# Tuning an antibody Fv against a minor tail protein

The starting design was an antibody Fv, a pair of heavy and light variable domains, modelled against a minor tail protein.

Target sequence: MKLFVATIETRYQTMAVAKTAGEAIRLASVRAFEFLQEAGTEFTGPEQVIEYFGVNVTEVPLGGAVMVS

Starting design: VH: EVHLLESGGNLVQPGGSLRLSCAASGFNFSTSMMSWVRQAPGKGLEWVSGVYDIRGTKDYADAVKGRFTITRDNSKNTLYLQMNSLRAEDTAIYYCAKIVLLGSSLVFASWGQGTLVTVSS VL: DIQMTQSPSSLSASVGDRVTITCQASQDIDDELAWYQQKPGKAPELRIYDASNLHTGVPSRFSGSGSGTDFTFTISSLQPEDIATYYCQQSVDPRGTFGPGTKVDIK

A model of the two together, with the target as the first chain:
């Protein structure tokens, strides 16, 4: 079984894991957006967060390990 | 407004090389997910290669692996596809496409008009 | 890898007809499926994402349904400008594997 791990770096690293790349990215972006709202920023949604900060996406087999830069 | 413009398509002989360019504007290129998708005459769409994240993770279709190299040059807002050891079956229109997340789906939301590569003796 | 198939490979219908195209994935992709329209001589254009959501600006005569492995794209009343080839695409990962396409013509 393979999983996808998405990360978004704002002031902090936000990480999410899901069975699909799109869902991992969505979850990471929602969590990063929640932080940015709490911090009082002018971001309007997770879509803008992805565009501004970018993402890293890694495919990882369950029970396995991969090297990430 | 997203704009993608491919160039560099040409007629080449088998075994030859060609470099395609895709000039991009209207979005943050350095954080973008980008792909090349090709279409042989009268045939369907075939994904060729992509760059998926800010660290530059790349992937290739089996048919082109070892022969094609994708490069994202953030300083020039340009995506490249270096094609070596070209074969007749590489004959196609090559599209540059921007991938975005809509809902939970990764989709090809913006496309260039394509550039024609013909590999023929 | 996820493989996609489509039916039919081509069809002809009259203006005003209901047109239905199907797409099958080789494994469960939940609702992560997109539909593209490619008019003759043009680049493809996204029409539907997440199986059933219309992309911005897409006419309401277009719809999609399905989940898992079986998906349907429908044009409720075919118009002359709908002459195109329609492709499904799994949207689970960035590779985005396409179906072979369905060519739609007007009688």
């Amino acid at each position: 079984m393979k999983l996808f791990v998405a990360t978004i770096e704002t002031r902090y690293q936000t990480m999410a894991v899901a069975k699909t790349a799109g869902e991992a990215i969505r979850l990471a972006s929602v969590r990063a957006f929640e932080f940015l709202q709490e911090a009082g920023t002018e971001f309007t949604g997770p879509e803008q967060v992805i565009e501004y900060f970018g993402v890293n996406v890694t495919e990882v087999p369950l029970g396995g390990a991969v090297m990430v830069s | 407004e997203v704009h993608l413009l491919e160039s560099g398509g040409n007629l080449v002989q088998p075994g030859g090389s060609l470099r395609l360019s895709c000039a991009a504007s209207g979005f943050n290129f350095s954080t973008s997910m980008m792909s090349w998708v090709r279409q042989a005459p009268g045939k369907g769409l075939e994904w060729v290669s992509g760059v998926y994240d800010i660290r530059g993770t790349k992937d290739y279709a089996d048919a082109v692996k070892g022969r094609f190299t994708i490069t994202r040059d953030n300083s020039k807002n340009t995506l490249y596809l270096q094609m070596n050891s070209l074969r007749a079956e590489d004959t196609a229109i090559y599209y540059c496409a921007k991938i975005v997340l809509l809902g939970s789906s990764l989709v090809f939301a913006s496309w260039g008009q394509g550039t024609l590569v013909t590999v023929s003796s | 890898d996820i493989q996609m198939t489509q039916s039919p490979s081509s069809l002809s219908a009259s203006v005003g007809d209901r047109v239905t195209i199907t797409c099958q994935a080789s494994q469960d992709i939940d609702d992560e499926l997109a539909w593209y329209q490619q008019k003759p001589g043009k680049a493809p254009e996204l029409r539907i994402y997440d199986a059933s959501n219309l992309h911005t600006g897409v006419p309401s005569r277009f719809s999609g349904s399905g989940s898992g492995t079986d998906f349907t794209f429908t044009i409720s009343s075919l118009q002359p400008e709908d002459i195109a080839t329609y492709y499904c695409q799994q949207s689970v990962d960035p590779r985005g594997t396409f179906g072979p396409g369905t060519k739609v013509d007007i009688k």

All structures and binding effects described here were computed, and none was measured. Residues are numbered sequentially along each chain, not by an antibody scheme.

Heavy Asp53, Ile54 and Arg55 in CDR-H2 lay along target Gly54 to Thr58, where a loop runs into a strand, and hydrogen-bonded to its backbone. Heavy Met33, Leu101 and Leu106 covered the target helix carrying Ala21, Gly22, Ile25 and Arg26. Heavy Asn28 and Thr31 bonded to target Glu51, while light Glu32, Val92 and Asp93 gathered around target Thr20, Ala21 and Phe4.

## Candidate 1

The binder bearing heavy asparagine 28 to aspartate, arginine 55 to threonine and lysine 98 to asparagine, with light aspartate 93 to phenylalanine, was predicted to fall far short of the starting design. It could not be placed reliably on the target, so the cause was uncertain. Threonine was probably too short to replace heavy Arg55 along the target strand, and heavy Asp28 would have put a negative charge beside target Glu51.

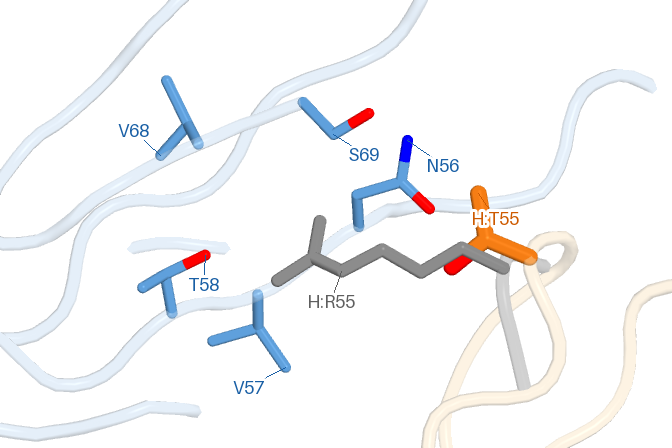
Heavy arginine 55 to threonine near target Asn56, Val57 and Thr58, with the old side chain gray, the new one orange and target residues blue. Here and below, any dashes link polar atoms that lie close in one sampled model; only those that persist from model to model count as bonds in the text.

## Candidate 2

Relative to the starting design, heavy asparagine 28 to aspartate, aspartate 53 to glutamate and isoleucine 54 to phenylalanine, with light valine 92 to isoleucine, seemed in the model to strongly disfavor complex formation. No dependable structure emerged. All four original residues had hydrogen-bonded to the target backbone, and larger side chains at three of these sites may have prevented so close an approach.

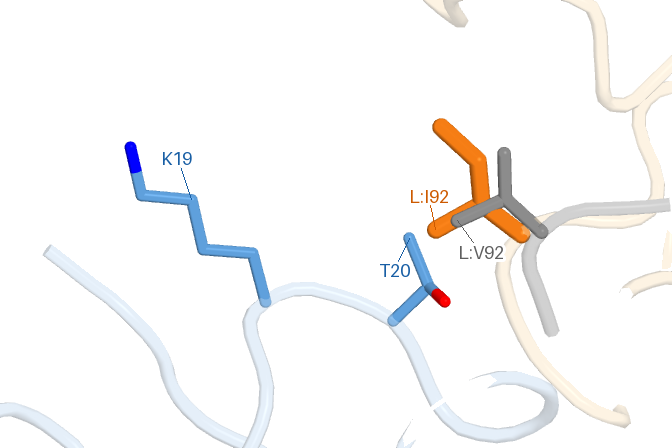
Light valine 92 to isoleucine near target Lys19 and Thr20.

## Candidate 3

The binder was altered by heavy arginine 55 to tryptophan and light proline 94 to isoleucine. Its predicted grip was thereby loosened. Tryptophan still rested against target Asn56 but made none of arginine's hydrogen bonds to Asn56, Val57 and Thr58, and heavy Ile54 also lost its packing on target Asn56. Light Pro94 had only grazed target Ala21, so the missing bonds seemed the likelier cause. The starting design remained the current lead.

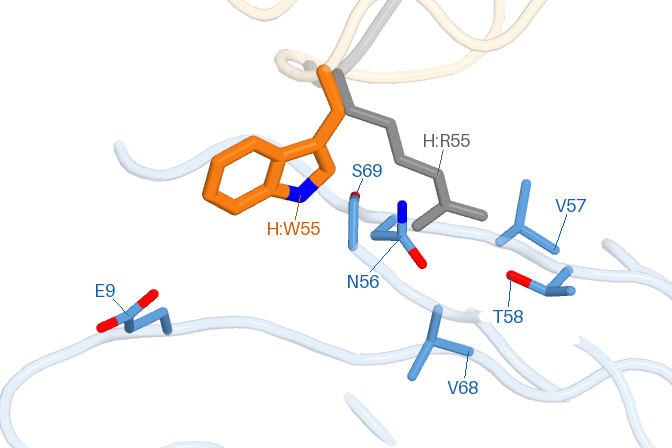
Heavy arginine 55 to tryptophan beside target Asn56, Val57 and Thr58.

## Candidate 4

Our model estimated that light valine 92 to threonine and aspartate 93 to asparagine boosted binding. Threonine, shaped like valine but polar, kept the packing on target Thr20 and the backbone bond to Ala21, and added a backbone bond to Gly22. Light Asn93 gave up the packing on target Phe4.

The extra bond or the removal of a negative charge may have helped, even though light Glu32 now sat near the similarly charged target Glu23. Both substitutions were carried forward in the current lead.

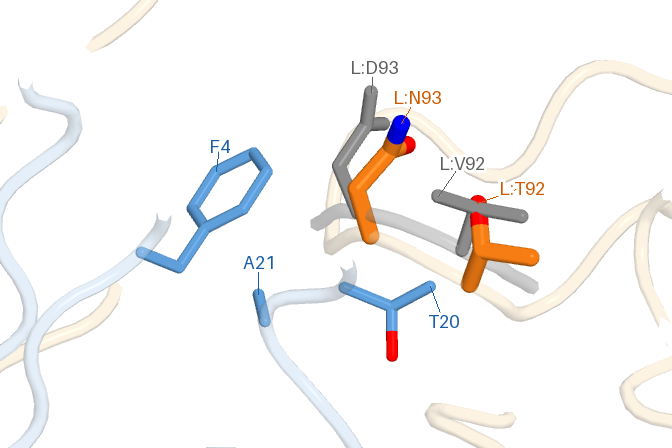
Light valine 92 to threonine and aspartate 93 to asparagine with target Phe4, Thr20 and Ala21.

## Candidate 5

Should the binder carry heavy serine 104 to glycine and leucine 106 to tyrosine, the prediction ran, its affinity would fall far below the current lead's. The model found no convincing arrangement for the complex. Heavy Leu106 had fitted against target Ala21, Gly22 and Ile25, a compact nonpolar patch that may have had no room for a tyrosine ring.

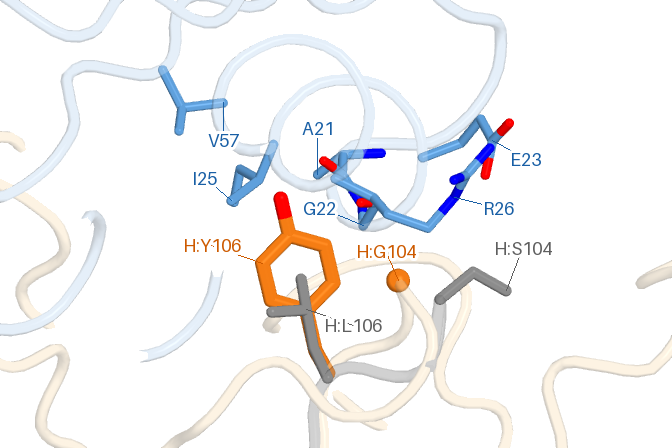
Heavy serine 104 to glycine and leucine 106 to tyrosine, laid onto the earlier design's pose near target Ala21, Gly22, Glu23, Ile25 and Arg26.

## Candidate 6

The binder bearing heavy serine 104 to alanine and leucine 106 to tyrosine underperformed the current lead by a wide computed margin. Again its placement was unreliable. Alanine did not rescue the design, which argued against glycine's flexibility as the earlier problem. The shared tyrosine was the natural suspect, although both candidates also removed a serine hydroxyl near target Glu23 and Arg26.

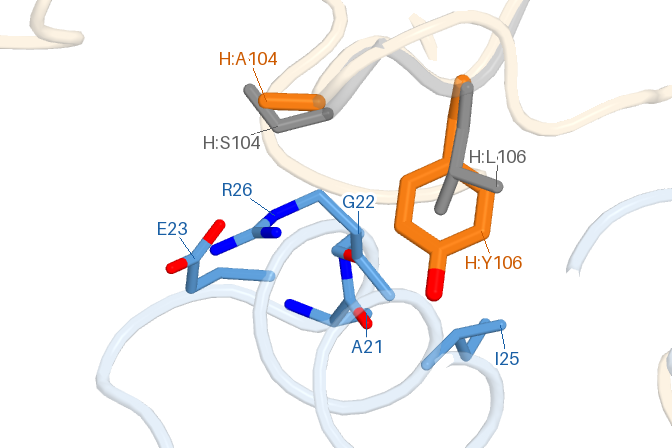
Heavy serine 104 to alanine and leucine 106 to tyrosine, laid onto the earlier design's pose near target Ala21, Gly22, Glu23, Ile25 and Arg26.

## Candidate 7

Relative to the current lead, heavy isoleucine 54 to glutamate and arginine 55 to lysine were predicted to sharply disfavor complex formation. There was no trustworthy structure to inspect. Glutamate would have brought a charge to where isoleucine had lain against target Gly54 and Asn56. Lysine kept the positive charge but lacked arginine's branched guanidinium group, which may have been needed to reach several partners along the strand.

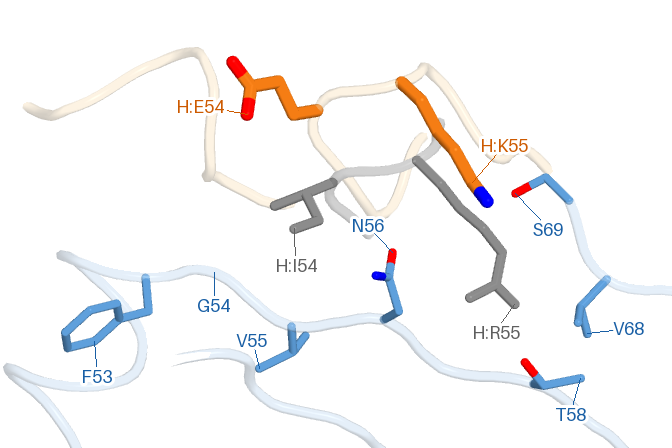
Heavy isoleucine 54 to glutamate and arginine 55 to lysine, overlaid on the earlier design's pose beside target Gly54, Val55, Asn56 and Thr58.

## Candidate 8

The binder was altered by heavy threonine 57 to isoleucine and leucine 101 to alanine. Its modelled grip was greatly loosened, and its position became uncertain. Heavy Thr57 had only brushed target Val57, whereas heavy Leu101 had covered target Gly22, Ile25 and Arg26. Trimming that leucine to a methyl group plausibly left a gap over the helix.

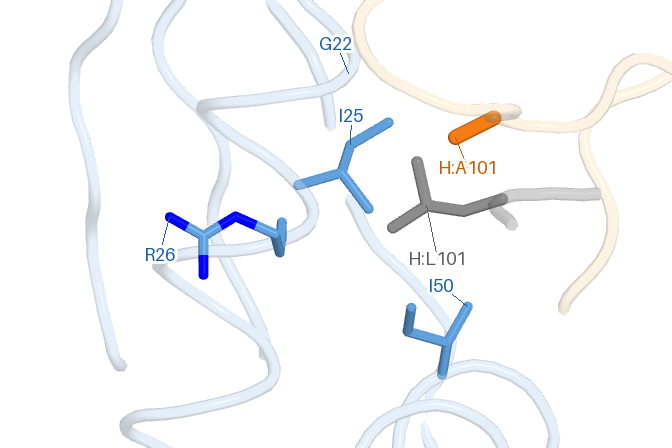
Heavy leucine 101 to alanine with target Gly22, Ile25, Arg26 and Ile50.

## Candidate 9

Our model estimated that heavy asparagine 28 to isoleucine and isoleucine 54 to tyrosine diminished binding. Heavy Ile28 gained packing on target Tyr52 but lost the side-chain bond to the Glu51 backbone. Heavy Tyr54 lost both the packing and the backbone pairing with target Val55. Its neighbors Asp53 and Arg55 let go of the target Val57 backbone, which suggested that the ring had displaced the loop. A new bond from heavy Asp53 to target Asn56 apparently did not compensate.

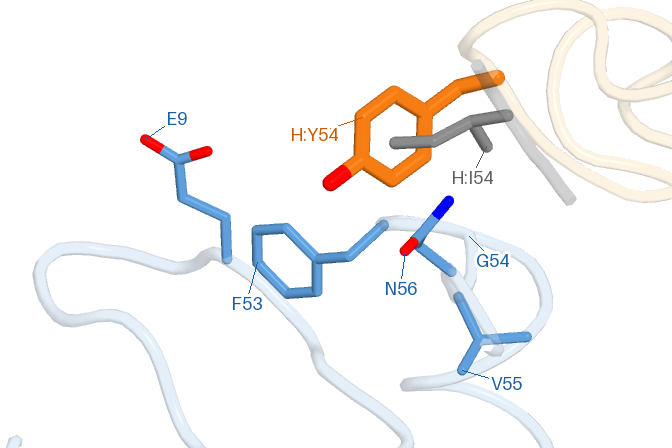
Heavy isoleucine 54 to tyrosine with target Glu9, Gly54, Val55 and Asn56.

## Candidate 10

Should the binder carry heavy tyrosine 52 to arginine and light glycine 96 to alanine, its affinity was expected to rise. Tyrosine had scarcely reached target Val55, while the long, flexible arginine hydrogen-bonded to the target Val57 backbone. Light Ala96 made no lasting target contact but may have stiffened CDR-L3, where Asn93 now met target Phe4.

In exchange, heavy Ile54 lost its packing and heavy Arg55 its own bond to target Val57. The two contributions could not be separated, and both substitutions entered the current lead.

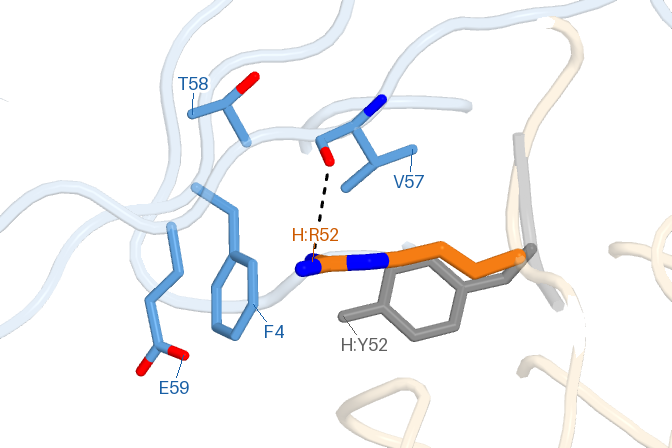
Heavy tyrosine 52 to arginine near target Phe4, Val57, Thr58 and Glu59.

## Candidate 11

The binder bearing heavy arginine 52 to valine, aspartate 53 to asparagine and serine 104 to proline, with light glutamate 32 to leucine, was predicted to perform like the current lead. Heavy Asn53 kept aspartate's contacts, suggesting that size mattered more than charge there. Heavy Val52 lost the bond to target Val57, and light Leu32 the bond to target Thr20. Heavy Pro104, however, packed against target Glu23, and heavy Ile54 gained a backbone bond to target Asn56. Gains and losses may have cancelled, and the substitutions were not kept.

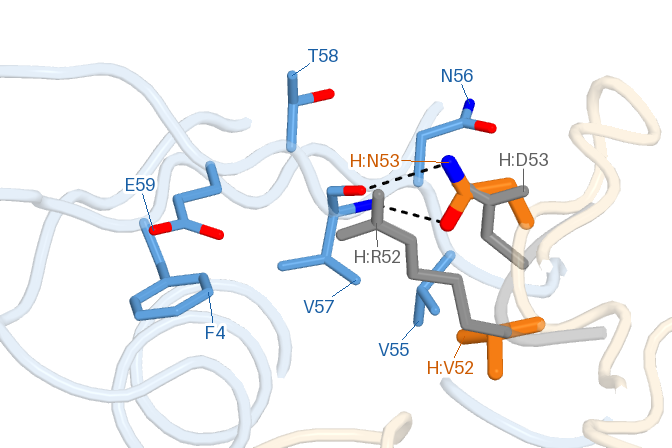
Heavy arginine 52 to valine and aspartate 53 to asparagine beside target Val55, Asn56 and Val57.

## Candidate 12

Relative to the current lead, heavy lysine 58 to alanine and light glutamate 32 to glutamine seemed to leave modelled complex formation about the same. Heavy position 58 had no persistent target contact in either form. Glutamine preserved the bond and packing at target Thr20 while removing the negative charge near Glu23. Heavy Leu106 and light Thr92 also gained helix contacts, so the contacts did not explain the flat result. The current lead stayed.

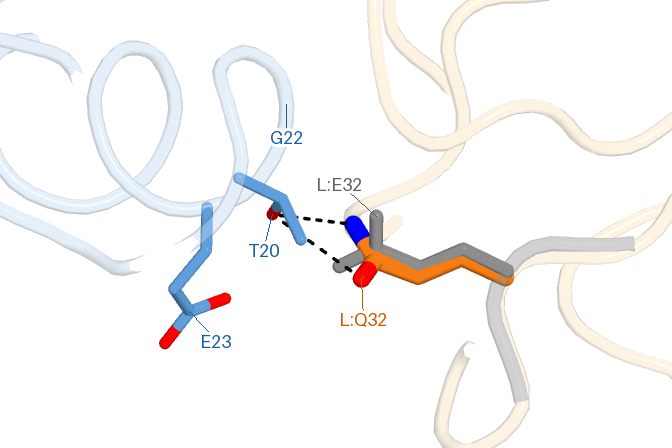
Light glutamate 32 to glutamine with target Thr20, Gly22 and Glu23.

## Candidate 13

The binder was altered by heavy threonine 31 to isoleucine and aspartate 53 to tryptophan. Its predicted grip became far looser, with no credible binding geometry. Both small polar residues had bonded to the target backbone, at Glu51 and Val57 respectively. Isoleucine lacked threonine's hydroxyl, and tryptophan was probably too large to fit beside the strand.

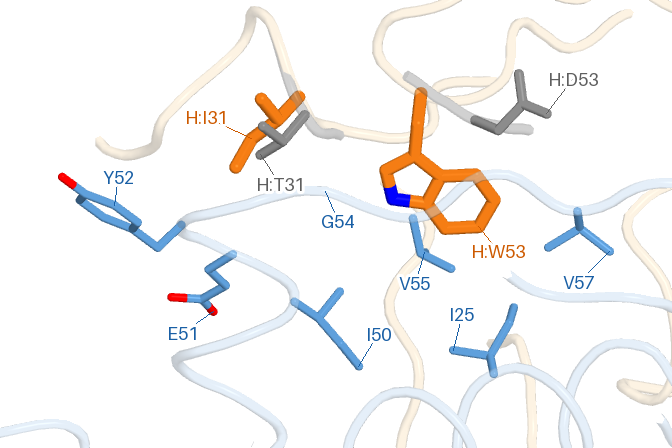
Heavy threonine 31 to isoleucine and aspartate 53 to tryptophan near target Glu51, Gly54, Val55 and Val57.

## Candidate 14

Our model estimated that heavy lysine 58 to alanine, with light aspartate 30 to tyrosine, glutamate 32 to glutamine and proline 94 to glycine, boosted binding. Light Tyr30 reached target Thr20, which the short aspartate had not, and light Gln32 kept its bond there. Light positions 93 and 94 eased away from target Phe4. Across the interface, heavy Ile54 regained its packing and heavy Arg55 its bond to target Val57.

Two of these substitutions had made little difference in candidate 12, so the gain probably required light Tyr30, Gly94 or both. All four joined the current lead.

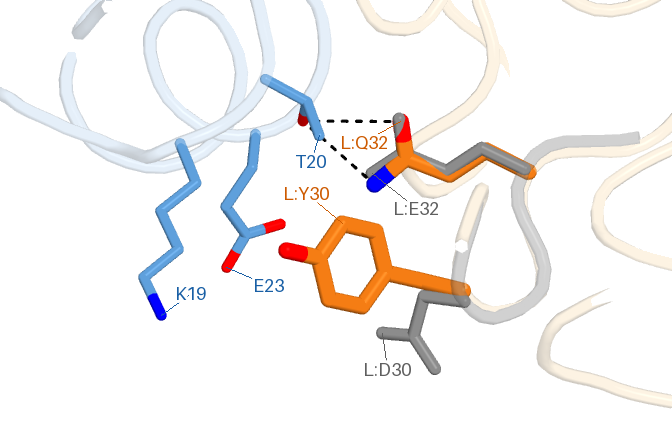
Light aspartate 30 to tyrosine and glutamate 32 to glutamine with target Lys19, Thr20 and Glu23.

## Candidate 15

Should the binder carry heavy arginine 55 to leucine and light asparagine 93 to histidine, its affinity was predicted to fall steeply. Leucine stayed against target Asn56, but every hydrogen bond from that position vanished, as did the bond from heavy Asp53 to target Val57. Light position 93 only skimmed target Phe4 before and after, which pointed to the loss of arginine as the main cause.

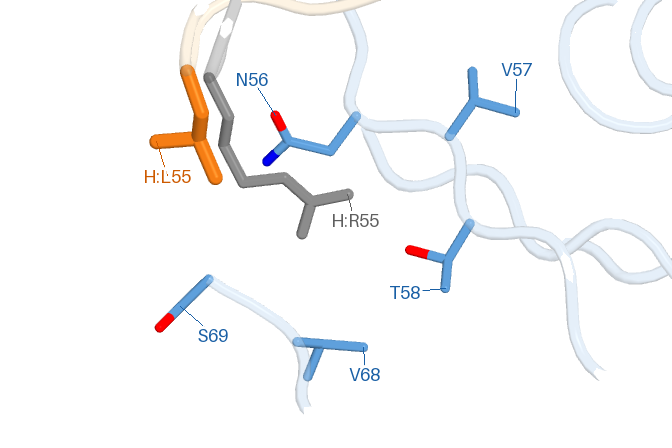
Heavy arginine 55 to leucine beside target Asn56, Val57 and Thr58.

## Candidate 16

The binder bearing heavy aspartate 53 to glutamate and leucine 101 to tyrosine greatly underperformed the current lead in the model. No well-defined complex resulted. Glutamate's extra methylene may have spoiled the bond to target Val57, and tyrosine may have overfilled leucine's site among target Gly22, Ile25, Arg26 and Ile50.

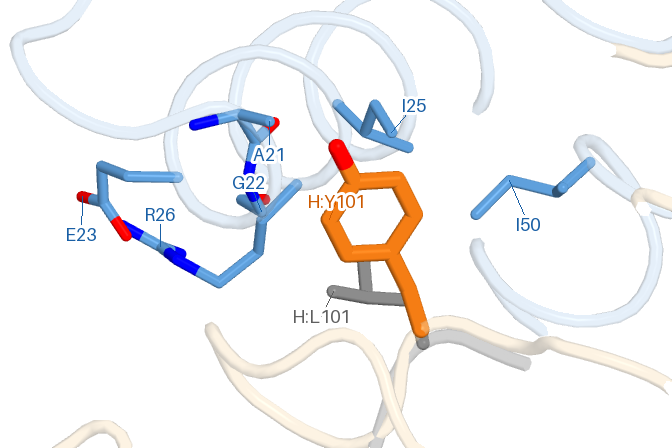
Heavy leucine 101 to tyrosine, laid onto the earlier design's pose near target Gly22, Ile25, Arg26 and Ile50.

## The resulting design

Candidate 14 was the best overall, with a confidently modelled interface and far better predicted binding than the start.

Final sequence: VH: EVHLLESGGNLVQPGGSLRLSCAASGFNFSTSMMSWVRQAPGKGLEWVSGVRDIRGTADYADAVKGRFTITRDNSKNTLYLQMNSLRAEDTAIYYCAKIVLLGSSLVFASWGQGTLVTVSS VL: DIQMTQSPSSLSASVGDRVTITCQASQDIYDQLAWYQQKPGKAPELRIYDASNLHTGVPSRFSGSGSGTDFTFTISSLQPEDIATYYCQQSTNGRATFGPGTKVDIK

It carried heavy Arg52 and Ala58, and light Tyr30, Gln32, Thr92, Asn93, Gly94 and Ala96. Two unchanged residues also engaged more closely than at the start: heavy Lys98 formed a salt bridge with target Glu51, and heavy Ser104 hydrogen-bonded to target Glu23 and Arg26. The bond from light Thr92 to target Gly22 did not persist.

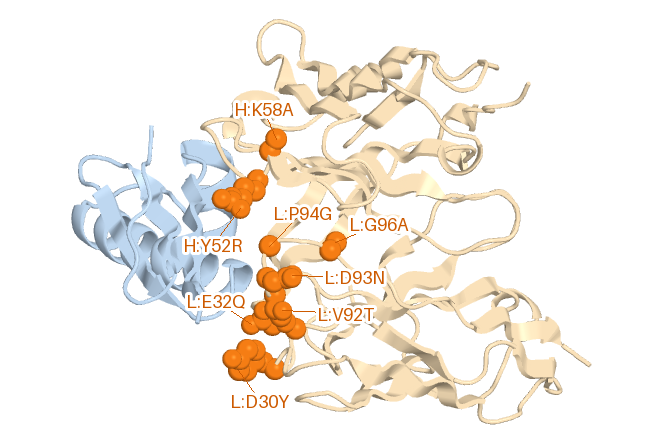
The whole final complex, with the target pale blue, the binder pale orange and side chains that differ from the start as orange spheres.

## What this target wants from a binder

Along target Val55 to Thr58, the predictions favored a hydrogen-bond network, much of it to backbone: arginine at heavy 55, a short aspartate or asparagine at 53, and isoleucine at 54. Arginine at heavy 52 joined that network but appeared more replaceable. Over the target helix at Ala21 to Arg26, they favored medium aliphatic side chains, namely leucine at heavy 101 and 106. Around target Glu51, the favored design retained polar heavy Asn28 and Thr31 and positive Lys98. It surrounded target Thr20 with uncharged light Tyr30, Gln32 and Thr92.

The predictions disfavored every candidate that replaced heavy Arg55, enlarged heavy 53, put an aromatic or acidic residue at heavy 54, shrank heavy Leu101, or exchanged either helix-facing leucine for tyrosine. Because substitutions always came in groups, each of these preferences remains an inference.